The starting design is a nanobody set against a largely helical face of a toxin from Pseudomonadota, with its framework reaching a strand near the target's N-terminus.

Target sequence: MPNFTFTPEALNDLTEIVKYTVAEWGKPQARTYVDGLKLVSNRLADQPSIGKNRPELARELYSFPYASHILFYTETLKGIIIVRVLHKNMDISQQF

Starting design: EVQLVESGGGLVQAGGSLRLSCVASGINFNSHLMAWYRQPPGNERDWVATIILDLTMYADSVKGRFTVSRDNAKNTLYLQMNSLEPEDTATYYCWDSKNKIWGQGTLVTVSS

Backbone model:
């Protein structure tokens, strides 16, 4: 069964997103965000090719938009590894 | 000094259960994102579960079988592992995202 996993860097990205979301809009909004992230991550694990190939950032890197963020991931034999979760307005090239 | 110490690993038959603990010292982790990872023999370390506040996420391979939780009064992170399979055999590590530290790991062996 295809699956997804997080690098420690991606978990740190998620930590900051959840902390910000709880502070601004409370726990229910943070829960909605995390649930949606799980759904998108499962979809990408099932069909990794639907993301955009980003060779200008790193070899074999893909991206897929979610909410106000972009998921960056690599494909594996069993699904995907999510390597970063970055805000869509960031200077992405400086993050890699 | 900040330390994470895992315990509760051991040998268990397939279908069995184990509860892993990760005791934190030198920090109060109640607001931290904490995670469990595992490293199967001869393989890379893979994500298992994450908890931040009361929000949890699980790898698909363990969903419905494993439960991550924490007891802030004891400064301890738990991983309840049910319906264990041989593929769950690995060294399990806890991770604190804020301090970016790993524990030393606890070995879980699931026999058929």
């Amino acid at each position: 069964m295809p699956n997804f996993t997080f690098t420690p860097e991606a978990l740190n990205d998620l930590t900051e997103i959840v902390k910000y979301t709880v502070a601004e809009w409370g726990k229910p909004q943070a829960r909605t965000y995390v649930d949606g992230l799980k759904l998108v991550s499962n979809r990408l694990a099932d069909q990794p090719s639907i993301g955009k190939n980003r060779p200008e950032l790193a070899r074999e890197l893909y991206s897929f938009p979610y909410a106000s963020h972009i998921l960056f991931y690599t494909e594996t034999l069993k699904g995907i590894i999510i390597v970063r979760v970055l805000h869509k307005n960031m200077d992405i090239s400086q993050q890699f | 000094e900040v330390q994470l110490v895992e315990s509760g690993g051991g040998l268990v038959q397939a279908g069995g259960s184990l509860r892993l603990s990760c005791v934190a010292s030198g920090i109060n982790f109640n607001s931290h994102l904490m995670a469990w990872y595992r490293q199967p023999p001869g393989n890379e370390r893979d994500w298992v579960a994450t908890i931040i506040l009361d929000l949890t996420m699980y790898a698909d391979s363990v969903k419905g079988r494993f439960t991550v939780s924490r007891d802030n009064a004891k400064n301890t992170l738990y991983l309840q592992m049910n319906s264990l399979e041989p593929e769950d055999t690995a060294t399990y590590y806890c991770w604190d995202s804020k301090n970016k530290i790993w524990g030393q790991g606890t070995l879980v062996t699931v026999s058929s």

Numbering runs sequentially along each chain, without an antibody scheme. Binder framework residues Y37, W47, D60 and W102 lie along the target from N3 to L11. In CDR1, L33 rests on target L11 and T15. CDR2 spreads I52, L53, L55 and M57 over a mostly nonpolar surface, while its D54 forms a salt bridge with target R31. In CDR3, W95 meets target P8 and S97 hydrogen-bonds to target T15. All structures and binding effects here are computed, not measured.

The T to Y change at position 56, in CDR2, seems to do nothing for predicted binding. Threonine has no lasting contact, and tyrosine makes a backbone hydrogen bond to target K38, which needs no particular side chain. The starting design stays the best so far.

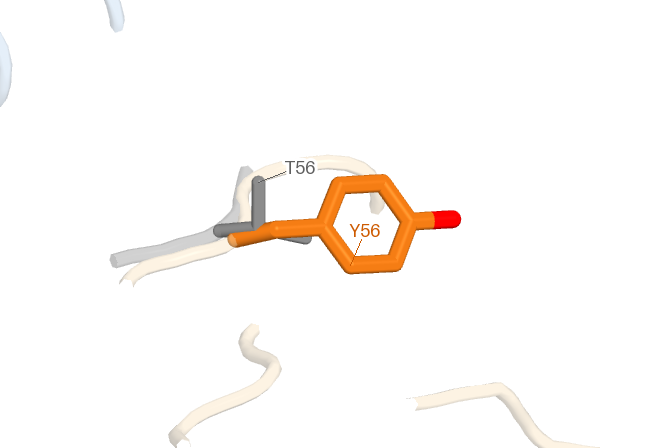
T to Y at position 56, with the old side chain gray and the new one orange; target residues, blue in close-ups, are too distant to appear here. The close-ups each come from a single predicted structure, whose polar contacts are dashed; the discussion ignores those that don't recur across predictions.

The T to K substitution at position 50, in CDR2, severely compromises predicted affinity. Threonine only grazes target L11, and with lysine the binder has no reliable modelled placement. A long, charged side chain probably fits poorly beside this nonpolar residue.

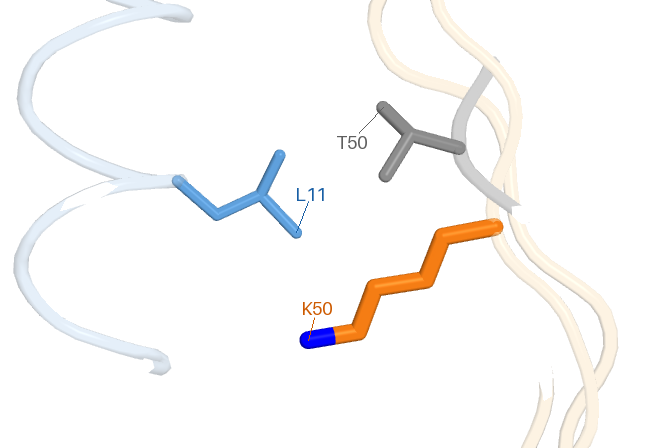
T to K at position 50, with target L11.

Once K goes to E at position 98, in CDR3, the binder is expected to grip more tightly than the best design so far. Lysine has no steady partner, whereas glutamate forms a salt bridge with target K19. That attraction apparently outweighs the like charge of nearby target E16, and E98 is carried forward.

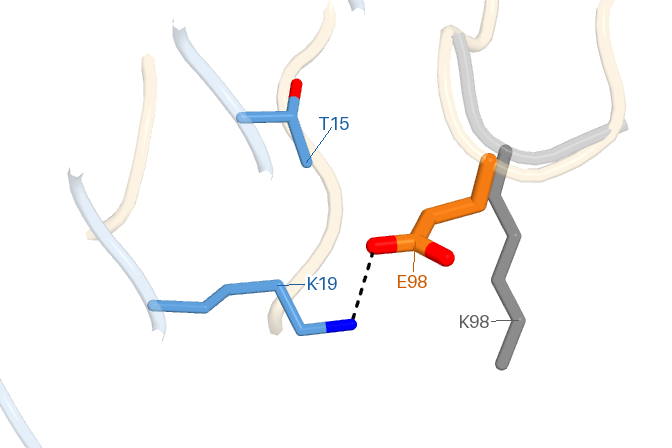
K to E at position 98, with target T15 and K19.

The design containing E to D at position 98 is predicted to bind more tightly still. Aspartate keeps the bridge to target K19 and, in this structure, is no longer close to target E16. The shorter side chain may balance attraction and repulsion better. This becomes the best design so far.

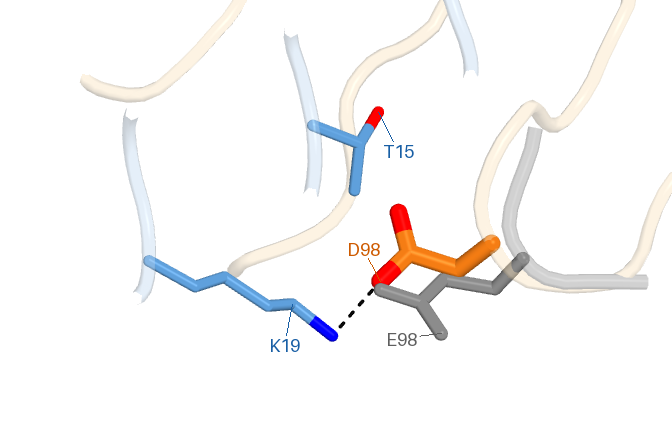
E to D at position 98, with target T15 and K19.

With D to Q at position 98, predicted binding goes down. Glutamine still reaches target K19, but with a neutral hydrogen bond in place of the salt bridge. Contacts elsewhere shift both ways, though the missing charge is the likeliest cause.

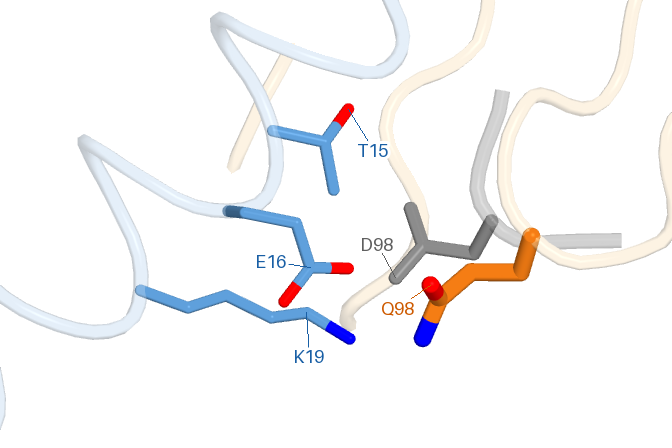
D to Q at position 98, with target T15, E16 and K19.

In a word, the prediction for D to L at position 98 is worse. Leucine cannot pair with target K19 and finds no other steady contact, and the bridge from binder D54 to target R31 also disappears. This again suggests that the site prefers an acid, and D98 stays.

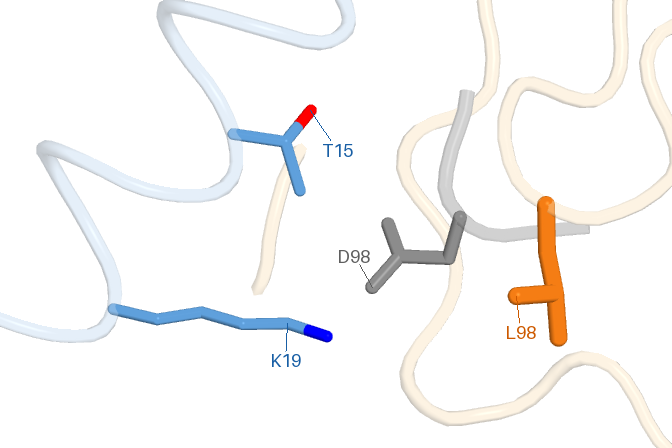
D to L at position 98, with target T15 and K19.

The D to E change at position 54, in CDR2, seems to make little difference to modelled binding. Either acid forms a salt bridge with target R31, whose flexible side chain can presumably accommodate the extra length. D54 is kept.

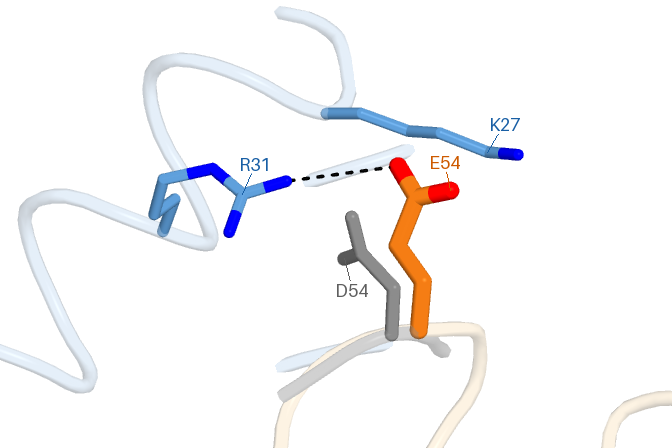
D to E at position 54, with target K27 and R31.

The S to P substitution at position 97, in CDR3, greatly boosts predicted affinity. Serine hydrogen-bonds to target L11, N12 and T15; proline nestles against all three and makes a backbone hydrogen bond to N12. Binder H32 also settles onto target V18, K19 and V22. The compact ring probably fits the helix surface while stiffening the loop, and P97 joins D98 in the best design so far.

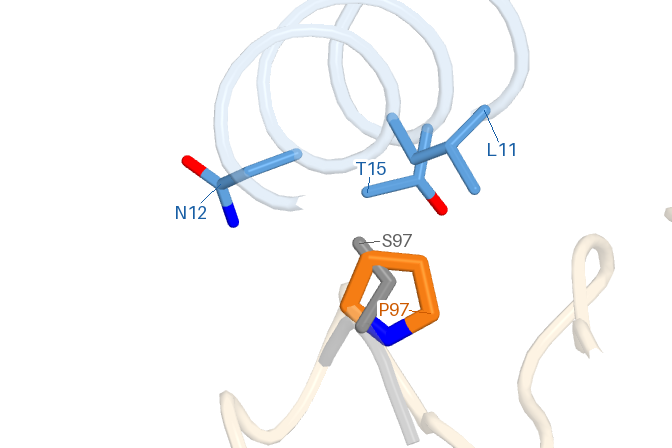
S to P at position 97, with target L11, N12 and T15.

Once D goes to W at position 54, the binder is expected to grip far more loosely. Tryptophan lies against target K27 and R31 without a salt bridge, while binder H32 loses target V22 and binder P97 loses target T15. Those distant losses suggest that the bulky ring shifts how the binder sits.

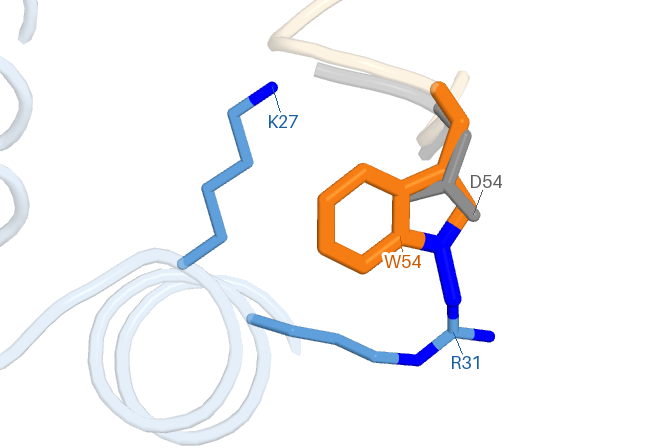
D to W at position 54, with target K27 and R31.

The design containing P to M at position 97 is predicted to bind much more loosely. Proline's close fit against target L11, N12 and T15 gives way to a complex too uncertain to read contacts from. Methionine is nonpolar too, so proline's shape or rigidity is probably what counts.

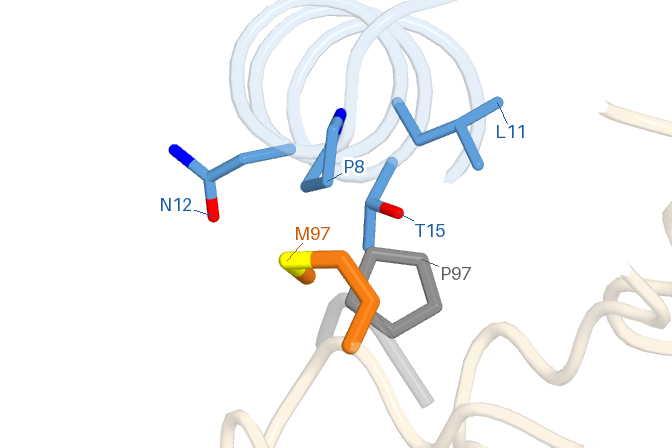
P to M at position 97, with target P8, L11, N12 and T15.

With L to V at position 33, in CDR1, predicted binding stays about where it is. Leucine touches target L11, L14 and T15, while the shorter valine reaches only T15, and some contacts elsewhere fall away. The contacts do not explain why this costs so little. L33 remains.

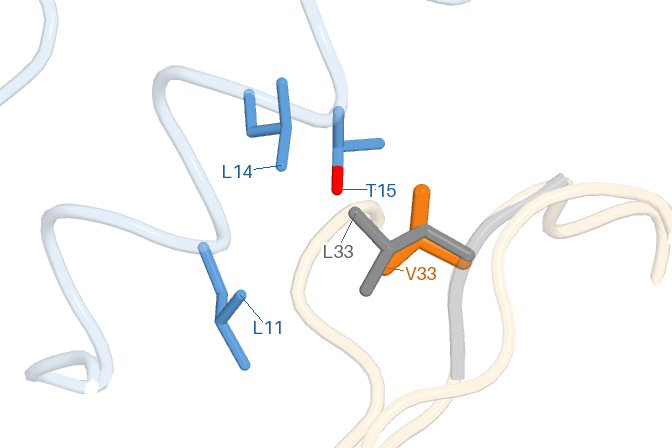
L to V at position 33, with target L11, L14 and T15.

Summed up in a word, the computed effect of D to N at position 54 is neutral. Asparagine gives up the salt bridge to target R31, but neighbouring binder L53 picks up contacts with target V18 and R31. The bridge thus looks replaceable, which points to bulk as tryptophan's problem. The best design so far keeps D54.

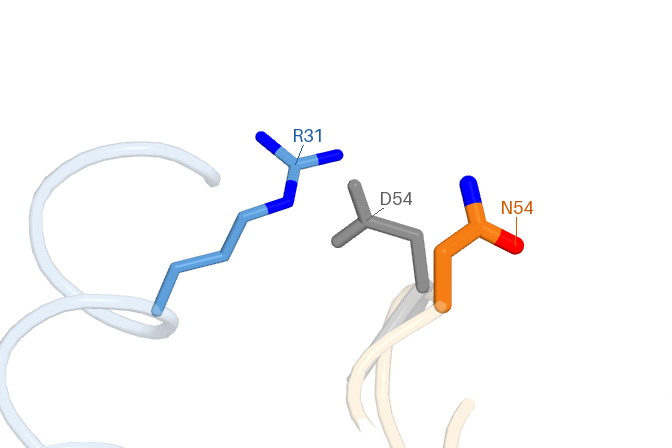
D to N at position 54, with target R31.

The L to I change at position 55, in CDR2, seems to leave predicted binding alone. Both side chains lean on target R31 and V34, so their similar size and nonpolar character appear to matter more than where they branch. L55 is retained.

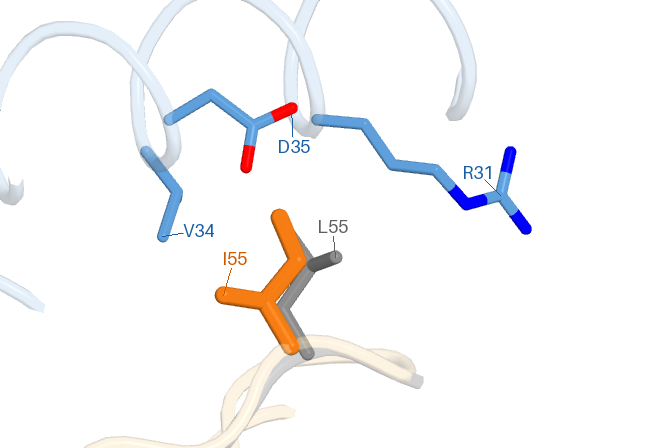
L to I at position 55, with target R31, V34 and D35.

The L to Y substitution at position 53, in CDR2, sharply reduces predicted affinity. Leucine touches target K27, and tyrosine extends onto target V18 and V22 as well, but binder H32 loses its hold on target V18, K19 and V22. The larger ring seems to gain its contacts by displacing a useful neighbour.

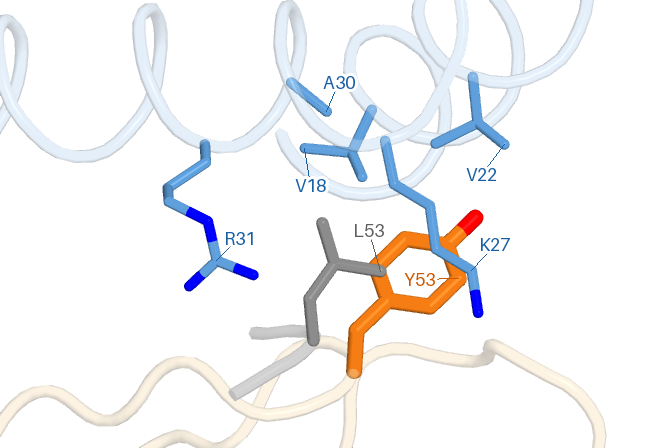
L to Y at position 53, with target V18, V22, K27, A30 and R31.

Once T goes to I at position 50, the binder is expected to hold the target more loosely than the best design so far. Isoleucine presses on target F6 and L11, where threonine only brushes L11, yet hydrogen bonds from binder T56 to target K38 and from binder W95 to target P8 vanish. Together with the lysine result, this suggests little spare room.

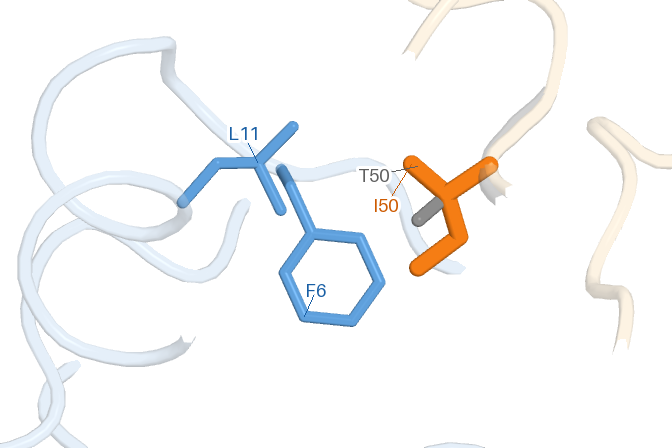
T to I at position 50, with target F6 and L11.

The design containing P to D at position 97 is predicted to bind far more weakly. No dependable arrangement of the complex emerges, so the new contacts are unknown. Aspartate removes the ring's constraint and would probably put a charge against target L11, where proline offers a nonpolar surface.

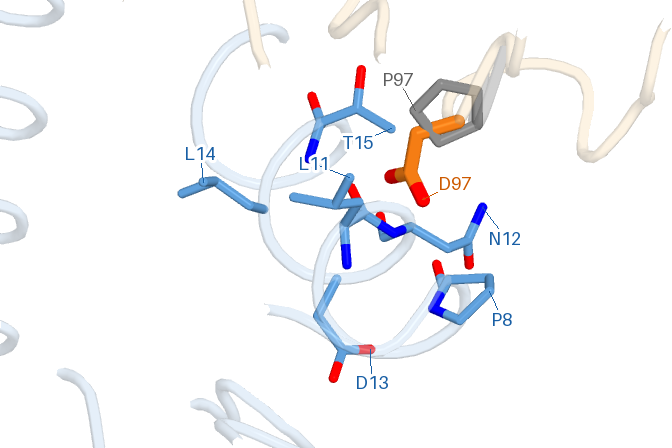
P to D at position 97, laid onto the earlier design's pose, with target P8 and L11 through T15.

With I to L at position 52, in CDR2, predicted binding drops steeply. Leucine keeps isoleucine's contacts with target V18 and V34 and adds target L14, while binder L53 gains target V18 and binder H32 loses target V22. Branching may matter to the loop's shape, but these small shifts do not account for so large a drop.

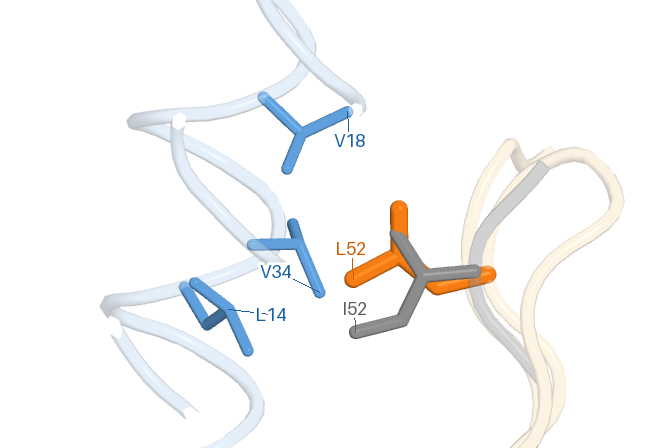
I to L at position 52, with target L14, V18 and V34.

The best design overall carries S to P at position 97 and K to D at position 98. Its interface is modelled with confidence, and it is predicted to bind far better than the starting design.

Final design: EVQLVESGGGLVQAGGSLRLSCVASGINFNSHLMAWYRQPPGNERDWVATIILDLTMYADSVKGRFTVSRDNAKNTLYLQMNSLEPEDTATYYCWDPDNKIWGQGTLVTVSS

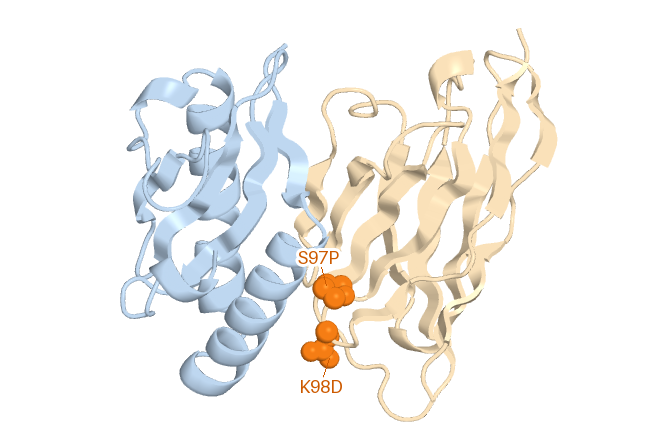
The whole final complex, with the target pale blue, the binder pale orange and the changed side chains, P97 and D98, as orange spheres.

Against this target, the predictions favor proline at binder position 97, facing target L11, N12 and T15, and an acid at 98 to pair with target K19. Aspartate does best there, even though target E16 lies close in the final complex. They also favor keeping T50, I52 and L53, and leaving binder H32 room to rest on target V18, K19 and V22. Binder Y37, W47, W95 and W102 supply an aromatic surface for the target stretch from F4 to L11, although no substitution tests them.

There is some freedom in the binder: position 33 accepts leucine or valine, 55 accepts leucine or isoleucine, and 54 accepts aspartate, glutamate or asparagine. The predictions weigh against large aromatics at 53 and 54, lysine or isoleucine at 50, leucine at 52, methionine or aspartate at 97, and loss of the negative charge at 98. They favor side chains that fit without disturbing their neighbours over those that simply touch more of the target.